Designing a minibinder against an HPt domain-containing protein

The target is an HPt domain-containing protein from an Acidobacteriota bacterium, and the sequence used may be just one domain of it. Its site is a mostly helical surface where hydrophobic and small residues lie beside a cluster of charged ones.

Target sequence: MRGRKTLDAQALLATVDGDKEFLRRLVDLFFESCPGYLSEMRDSIARGHREGFCKAAHALKGGLGALHADASFDPALQMERIGREGNLAEAGQLQTVLEQELELLRPALTDLAERGAG

Starting minibinder, 92 residues: MVVLRVRLEYEEEGEDRTVEFEIRRAGDRFSLYRVDEDEDLSGPPPSSPFEVLARAALYDLMEALERGDPRGERRALRRLARMARRVRVVEA

Computed backbone of the complex, before any changes:
């Protein structure tokens, strides 16, 4: 996990064809939804609600994949796997790692959207 | 009330896929729904990177419709057309 990029900016800009306004929309939508997913995951760990946990982790993984946010994507993928196959009690530390990576991701995406190729 | 239904055909991981959305209006408010998998976009999230990008473009389309902006509508539709193999728009 360590050594992965917070954001593959080149890949993301290619994905959105350098369209700064579309990139901004994508970033806004992701961070609008993100707190709800994180809250659902924390609540699900505390209550043992596997299905809700897995759905929230899957959603975060999908969004992070579209954003080419490798450092955040990897722990989100692992959390999705825990939701399907593992013991939810073991997810807490991994969620802390994910939340730390998301705090790095937010300013990186904001900077890119303001300085995008368009 | 349904304003538009948008059907997107695309390829992901070697498989042909289809997803369908509706833009609905209640009074002055517009909202976006995913209909072909029995899921509501006011609830749980998209299942794939394509759908994440498509949802962003559909929000742009919805907002353009809401403000009566034909240029914004065409821009959003062009984005969808570049992403998908086929885009079908049906007025309801």
């Amino acid at each position: 996990m360590r050594g992965r990029k917070t954001l593959d900016a080149q890949a993301l800009l290619a994905t959105v064809d350098g369209d700064k306004e579309f990139l901004r929309r994508l970033v806004d939508l992701f961070f609008e939804s993100c707190p709800g997913y994180l809250s659902e995951m924390r609540d699900s760990i505390a209550r043992g609600h596997r299905e809700g946990f897995c759905k929230a982790a899957h959603a975060l993984k999908g969004g992070l994949g579209a954003l080419h946010a490798d450092a955040s994507f990897d722990p989100a993928l692992q959390m999705e796997r825990i939701g399907r196959e593992g013991n939810l009690a073991e997810a807490g530390q991994l969620q802390t790692v994910l939340e730390q990576e998301l705090e790095l991701l937010r300013p990186a995406l904001t900077d890119l959207a303001e300085r995008g190729a368009g | 009330m349904v304003v538009l239904r948008v059907r997107l055909e695309y390829e992901e991981e070697g498989e042909d896929r289809t997803v369908e959305f509706e833009i609905r209006r209640a009074g002055d408010r517009f909202s976006l729904y995913r209909v072909d998998e029995d899921e509501d976009l006011s609830g749980p999230p998209p299942s794939s990177p394509f759908e994440v990008l498509a949802r962003a473009a559909l929000y742009d389309l919805m907002e353009a419709l809401e403000r009566g902006d034909p240029r914004g509508e065409r821009r959003a539709l062009r984005r969808l057309a570049r992403m998908a193999r086929r885009v079908r728009v049906v007025e309801a």

All structures and changes in binding described here are computed, and none is measured.

In the starting binder, helix 1 lays P49, V52, L53 and A56 across a patch that includes target F22, L26, G63 and A66, while binder Y59, D60 and E63 gather around target R25. From helix 2, R75, R79 and R82 pair with the target's acidic loop residues D17 and D19. Each trial changes the current lead, the best binder so far, beginning with this design. Residues belong to the binder unless marked as the target's.

1. With A57R and Y59V, computed binding goes down. In helix 1, R57 gains a salt bridge to target D19 and rests on target F22, while the shorter V59 loses target L29. R79 also loses its contacts with target V16 and F22, so the two arginines may compete for space.

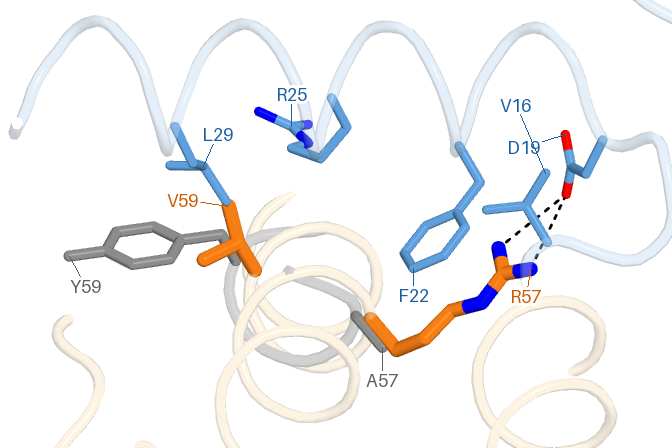
A57R and Y59V near target D19, F22, R25 and L29, with old side chains gray, new ones orange and target residues blue. Only one of the repeated predictions is pictured each time, with dashes for its possible hydrogen bonds; the text counts only contacts that most of the models share.

2. S47F, D60L, R75Y and R79Y send computed binding sharply down. L60 and the two tyrosines find packing partners, but salt bridges to target R25, D17 and D19 disappear, as does the backbone hydrogen bond from loop residue 47 to target H58. The packing apparently cannot repay so many polar losses.

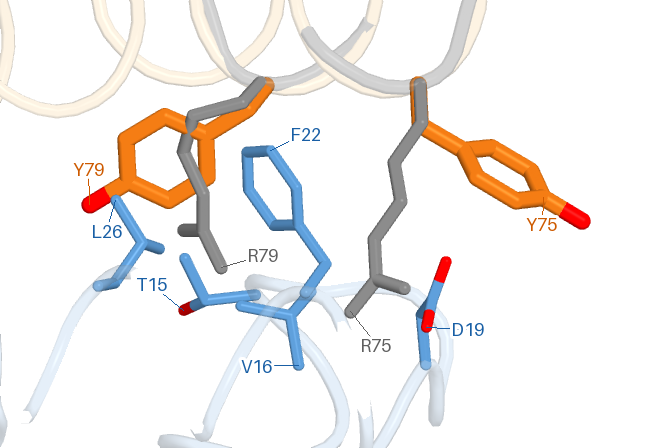
R79Y and R75Y near target V16, D19 and F22, with the old binder laid onto the new pose.

3. After E9R, L53D, M62I and E63V, computed binding falls steeply, and the binder cannot be placed reliably. In the current lead, L53 sits among target T15, F22, L26 and A66, where burying a carboxylate would probably be costly. Valine at 63 also cannot form a salt bridge to target R25.

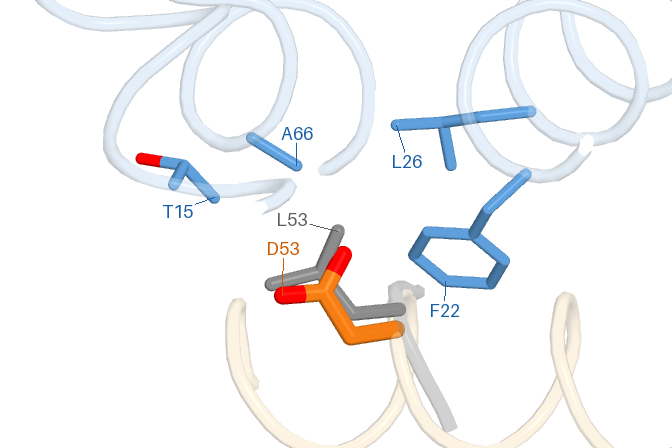
L53D overlaid on the earlier pose, near target T15, F22, L26 and A66.

4. A56G and D60E take computed binding far down. Glycine removes the methyl group that meets target F22 and L26, and may loosen helix 1. E60 keeps the negative charge but loses the salt bridge to target R25, and R79 lets go of target V16 and D17.

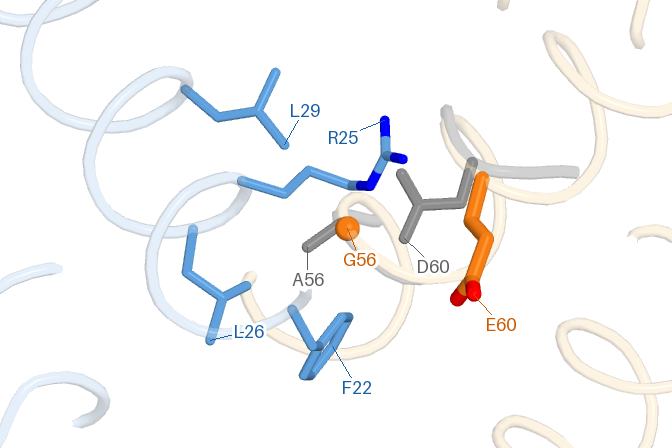
A56G and D60E beside target F22, R25, L26 and L29.

5. With S47H, L53S, A57G and R75N, computed binding drops a long way, leaving no dependable model of the complex. Serine is probably too small and polar to replace L53 against target F22 and L26. Another helix glycine and the loss of R75's charge near target D19 may add to the cost.

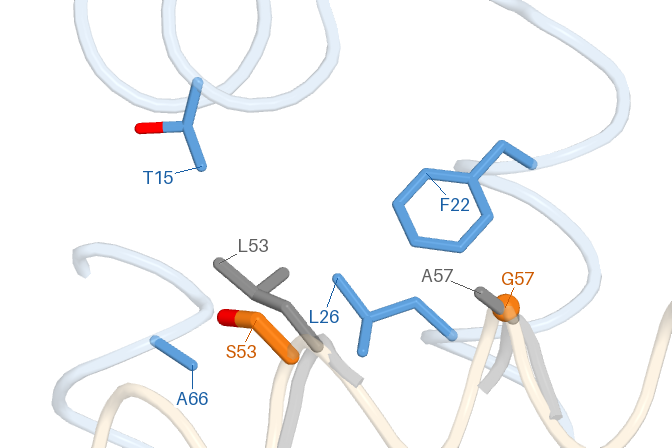
L53S and A57G overlaid on the earlier pose, near target T15, F22, L26 and A66.

6. Y59M and R82V bring computed binding down sharply. Methionine only grazes target R25 and L29, where the tyrosine ring rests. In helix 2, V82 still touches target D17 but cannot pair with its charge. Hydrogen bonds to target H58 and V16 vanish too, so the cause may be shared.

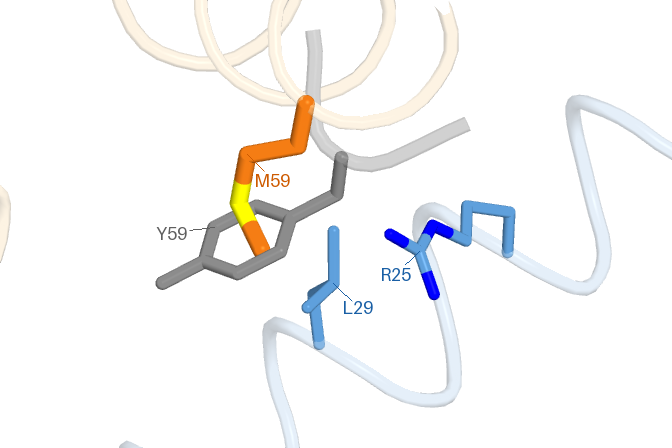
Y59M beside target R25 and L29.

7. Under V52Y, L53D, A57Y and E63D, computed binding goes far down, and no trustworthy pose emerges. Aspartate in the hydrophobic seat of L53 is again a likely cause, although the effects of the other changes cannot be separated from it.

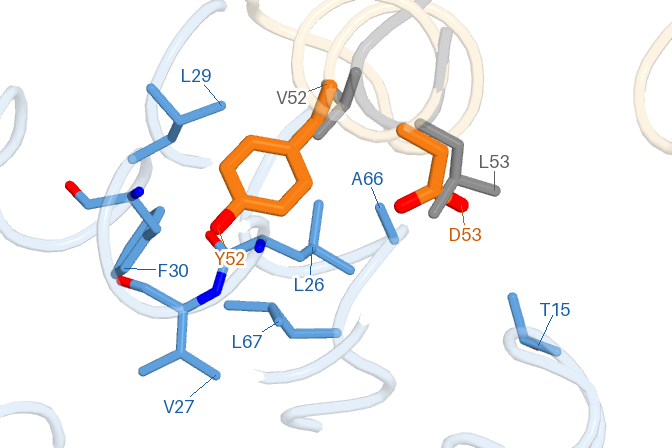
V52Y and L53D overlaid on the earlier pose, near target T15, L26, F30 and A66.

8. With V52W and N79-forming change R79N, computed binding goes up. Valine in helix 1 reaches only target G63 and A66. Tryptophan spans target L29, F30, S33, Y37, A59, G62 and G63 and hydrogen-bonds to the backbone of target A59, the glycines probably leaving room for its broad ring. In helix 2, N79 gives up arginine's salt bridges but hydrogen-bonds to target D19, while R82 gains a hydrogen bond to the backbone of target T15. Both changes enter the current lead.

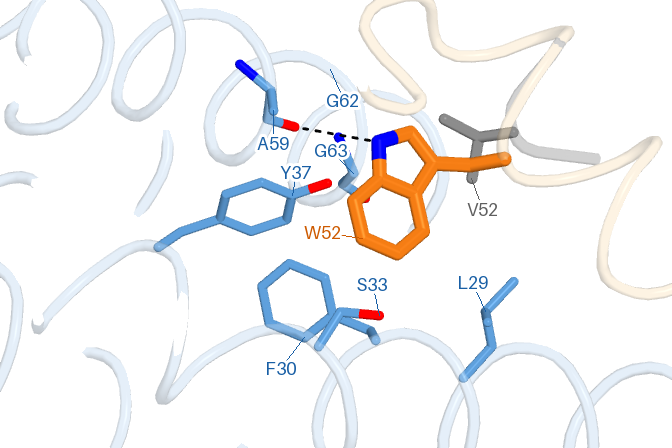
V52W among target L29, F30, S33, Y37, A59, G62 and G63.

9. M1E, P45D, W52V and N79R drive computed binding steeply down. The two reversions restore their old contacts and surrender those of W52 and N79. Loop residue D45 also largely loses proline's contact with target Y37, while position 1 stays off the interface.

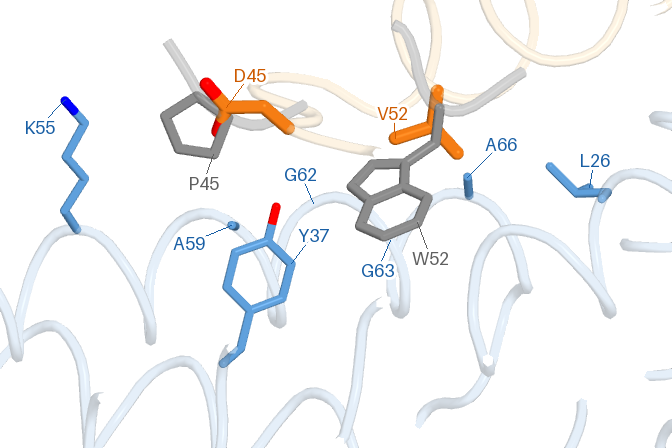
W52V and P45D near target Y37, A59, G63 and A66.

10. After P45V, A56L, Y59D and R75Q, computed binding is far lower. L56 adds a contact with target L29, but D59 leaves target R25 and L29, Q75 loses salt bridges to target D19 and E21, and V45 scarcely reaches target Y37. These losses plausibly outweigh the extra packing.

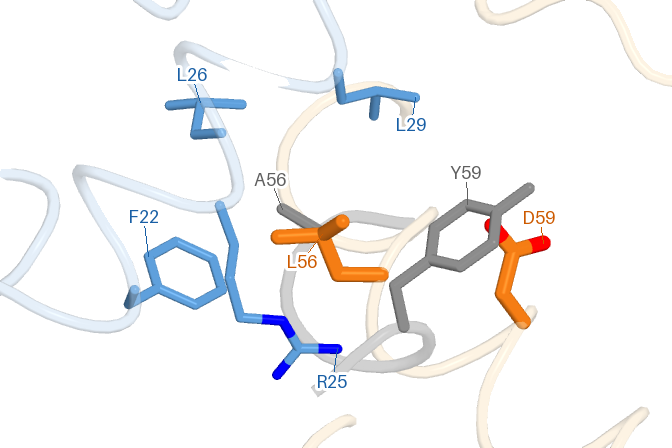
A56L and Y59D beside target F22, R25, L26 and L29.

11. S48D and W52F push computed binding far down. Phenylalanine still meets target L29 and F30, but no longer target S33, Y37 or A59, and it lacks the ring NH for a hydrogen bond. Loop position 48 has little contact to lose, which suggests that an aromatic ring at 52 is not enough by itself.

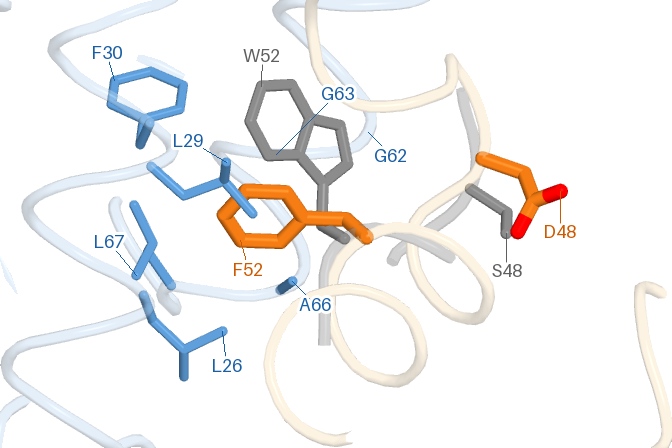
W52F and S48D near target L26, L29, F30, G62 and G63.

12. With D60S and V90E, computed binding stays about level. Serine gives up the salt bridge to target R25, and loop position 90 has no lasting target contact. That bridge appears dispensable, perhaps because E63 pairs with the same arginine. Neither change is kept.

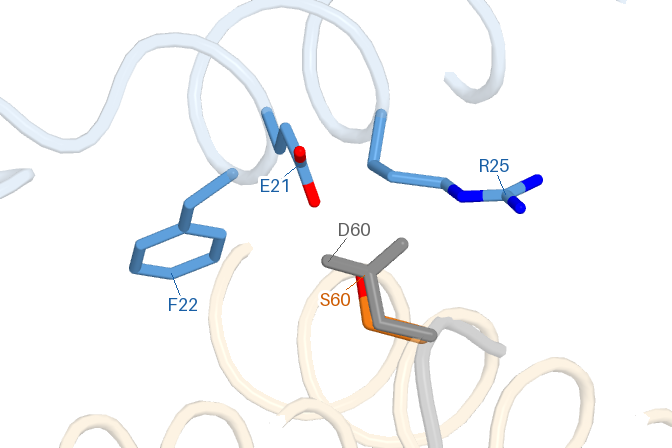
D60S near target E21, F22 and R25.

13. P49R and Y59F leave computed binding essentially unchanged. At the start of helix 1, R49 loses target G62 but hydrogen-bonds to target H68. F59 keeps target R25 and loses target L29. Gains and losses may cancel, and the current lead stands.

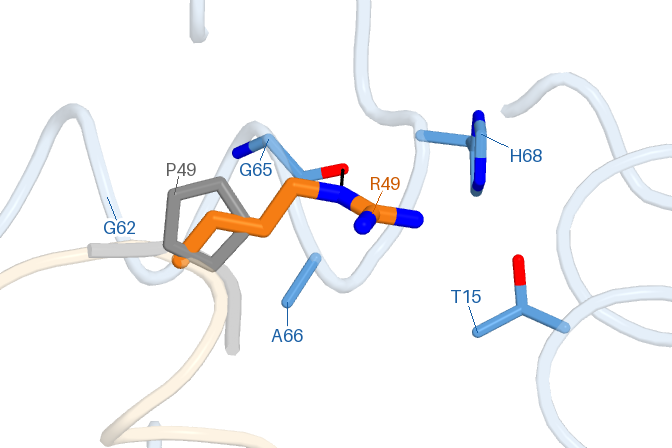
P49R near target G62, G65, A66 and H68.

14. With W52L, R55F, D60R and E63W, computed binding plunges, and the binder's placement becomes uncertain. Leucine lacks tryptophan's reach and hydrogen bond donor. Both acidic partners of target R25 are also removed, one for an arginine that may repel it.

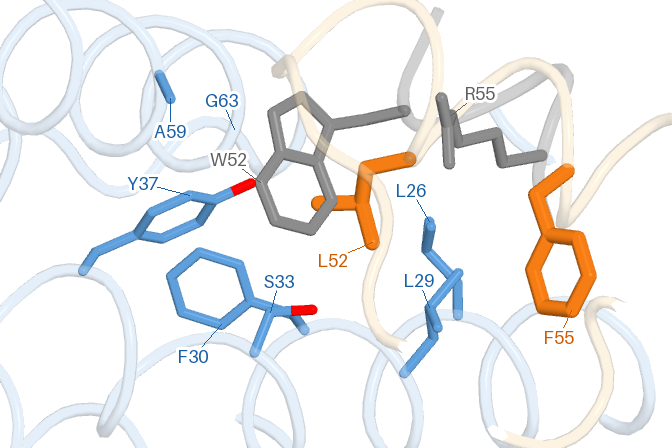
W52L and R55F near target L29, F30, Y37 and A59.

15. With E39G, S48D, P49R and E63D, computed binding goes up. G39 is off the interface, D48 only brushes target H58 and G62, R49 lies against target G65 and A66, and D63 preserves the salt bridge to target R25. R55 now leans on target L29, but the contacts do not clearly explain the gain. All four changes join the current lead, and the tolerance of S48D points to W52F as the problem in trial 11.

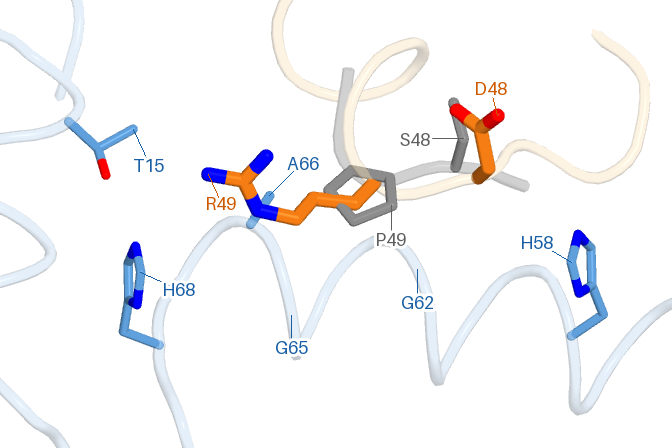
P49R and S48D near target H58, G62, G65, A66 and H68.

16. D60S and E73I hold computed binding roughly steady. S60 trades the salt bridge to target R25 for contact with target E21, which also gains a salt bridge from R67. Position 73 in helix 2 stays clear of the target. D60 again looks replaceable, though neither change is carried forward.

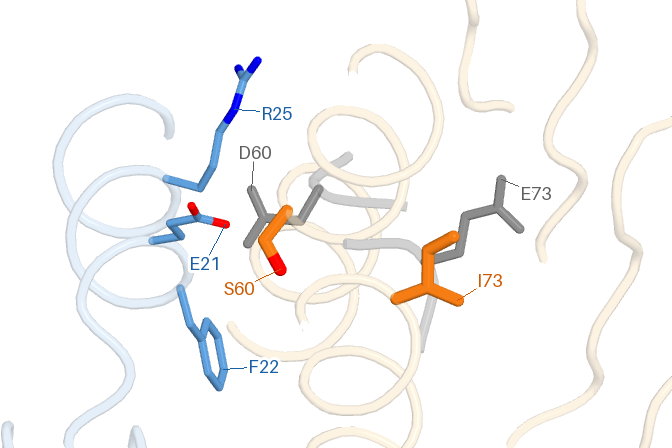
D60S and E73I, shown with target E21, F22 and R25.

17. After D48S, R55L, D60W and R82Y, computed binding goes down. W60 spreads over target D19, E21, F22 and R25, but positions 60 and 82 lose their salt bridges to target R25 and D17. R75 loses its bridge to target E21, and L55 hardly reaches target L29. Bulk seems a poor substitute for charge in this region.

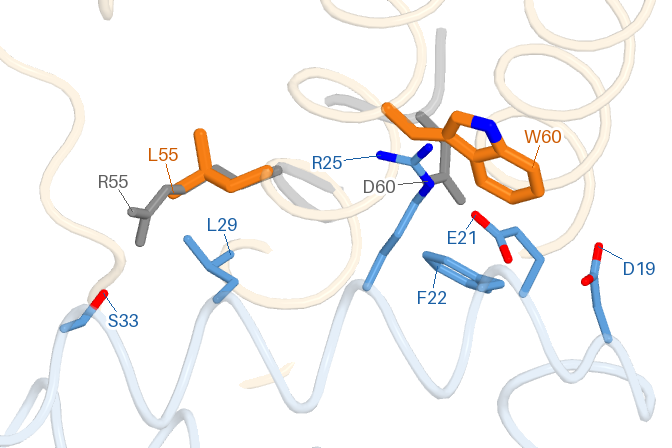
D60W and R55L near target D19, E21, F22, R25 and L29.

18. P46A, W52M, A56I and N79R pull computed binding sharply down. Methionine touches the same residues as phenylalanine in trial 11, likewise missing target S33, Y37 and A59. Loop residue A46 loses target K55. I56 reaches more of the target, but A57, Y59 and D60 lose packing, perhaps because its branched side chain shifts helix 1.

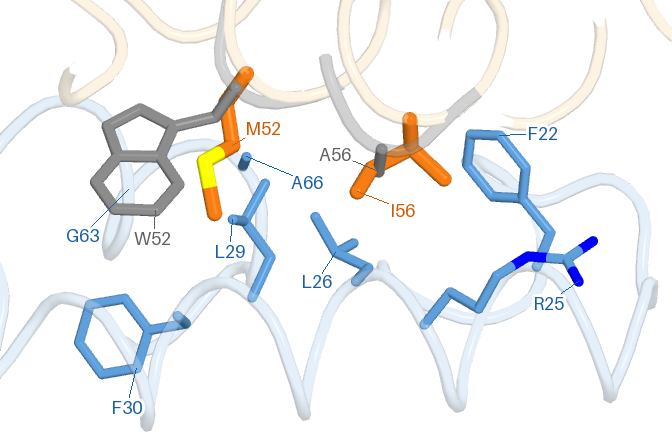
W52M and A56I near target F22, L26, L29, F30 and G63.

19. With W52N, A56F, N79K and M83I, computed binding goes far down, and no reliable arrangement is found. Small, polar asparagine probably leaves much of the tryptophan's site empty, while F56 may crowd target F22 and L26. The part played by the helix 2 changes is unclear.

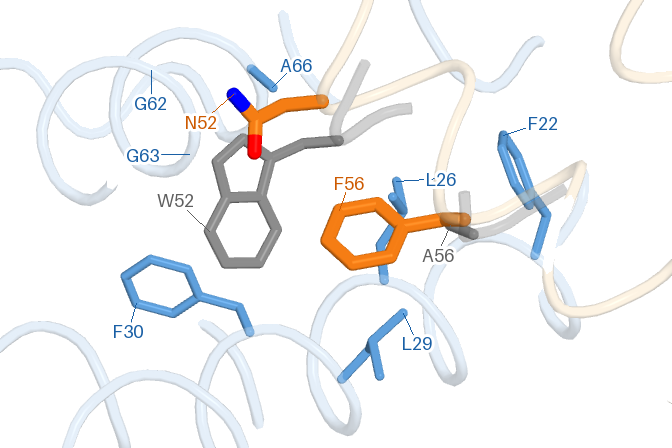
W52N and A56F near target F22, L26, F30 and G63.

The best design overall comes from trial 15 and carries E39G, S48D, P49R, V52W, E63D and R79N. Its computed binding is far above that of the start, and its interface is predicted with confidence.

Final sequence: MVVLRVRLEYEEEGEDRTVEFEIRRAGDRFSLYRVDEDGDLSGPPPSDRFEWLARAALYDLMDALERGDPRGERRALRNLARMARRVRVVEA

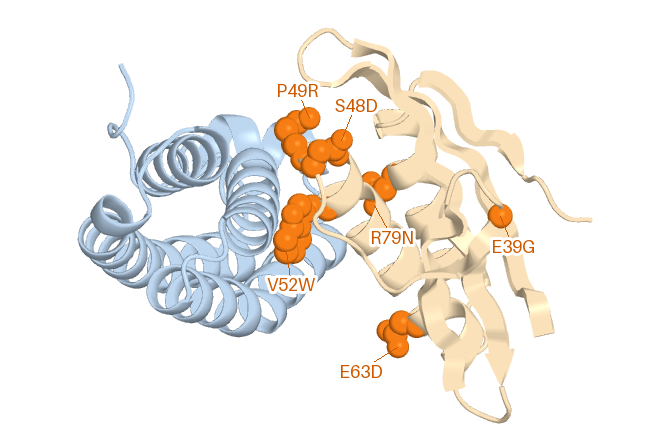
The final complex, with the target pale blue, the binder pale orange and side chains that differ from the start as orange spheres.

Against this target, the predictions favor tryptophan at binder position 52, lying over target G62 and G63, reaching target F30 and Y37 and hydrogen-bonding to the backbone of target A59. Every trial that replaces it lowers computed binding sharply, although each includes other changes. Beside it, they favor hydrophobic leucine at 53 and small alanine at 56 against target L26, with an aromatic ring at 59 against target R25.

Around that core, the predictions favor an acid at 63 for target R25 and arginines at 75 and 82 for the target's acidic D17, D19 and E21. Asparagine at 79 does well alongside W52, position 49 accepts proline or arginine, and position 60 accepts aspartate or serine. They disfavor designs with smaller residues at 52, polar ones at 53, glycine or bulky ones at 56, or several salt bridges traded for hydrophobic contact.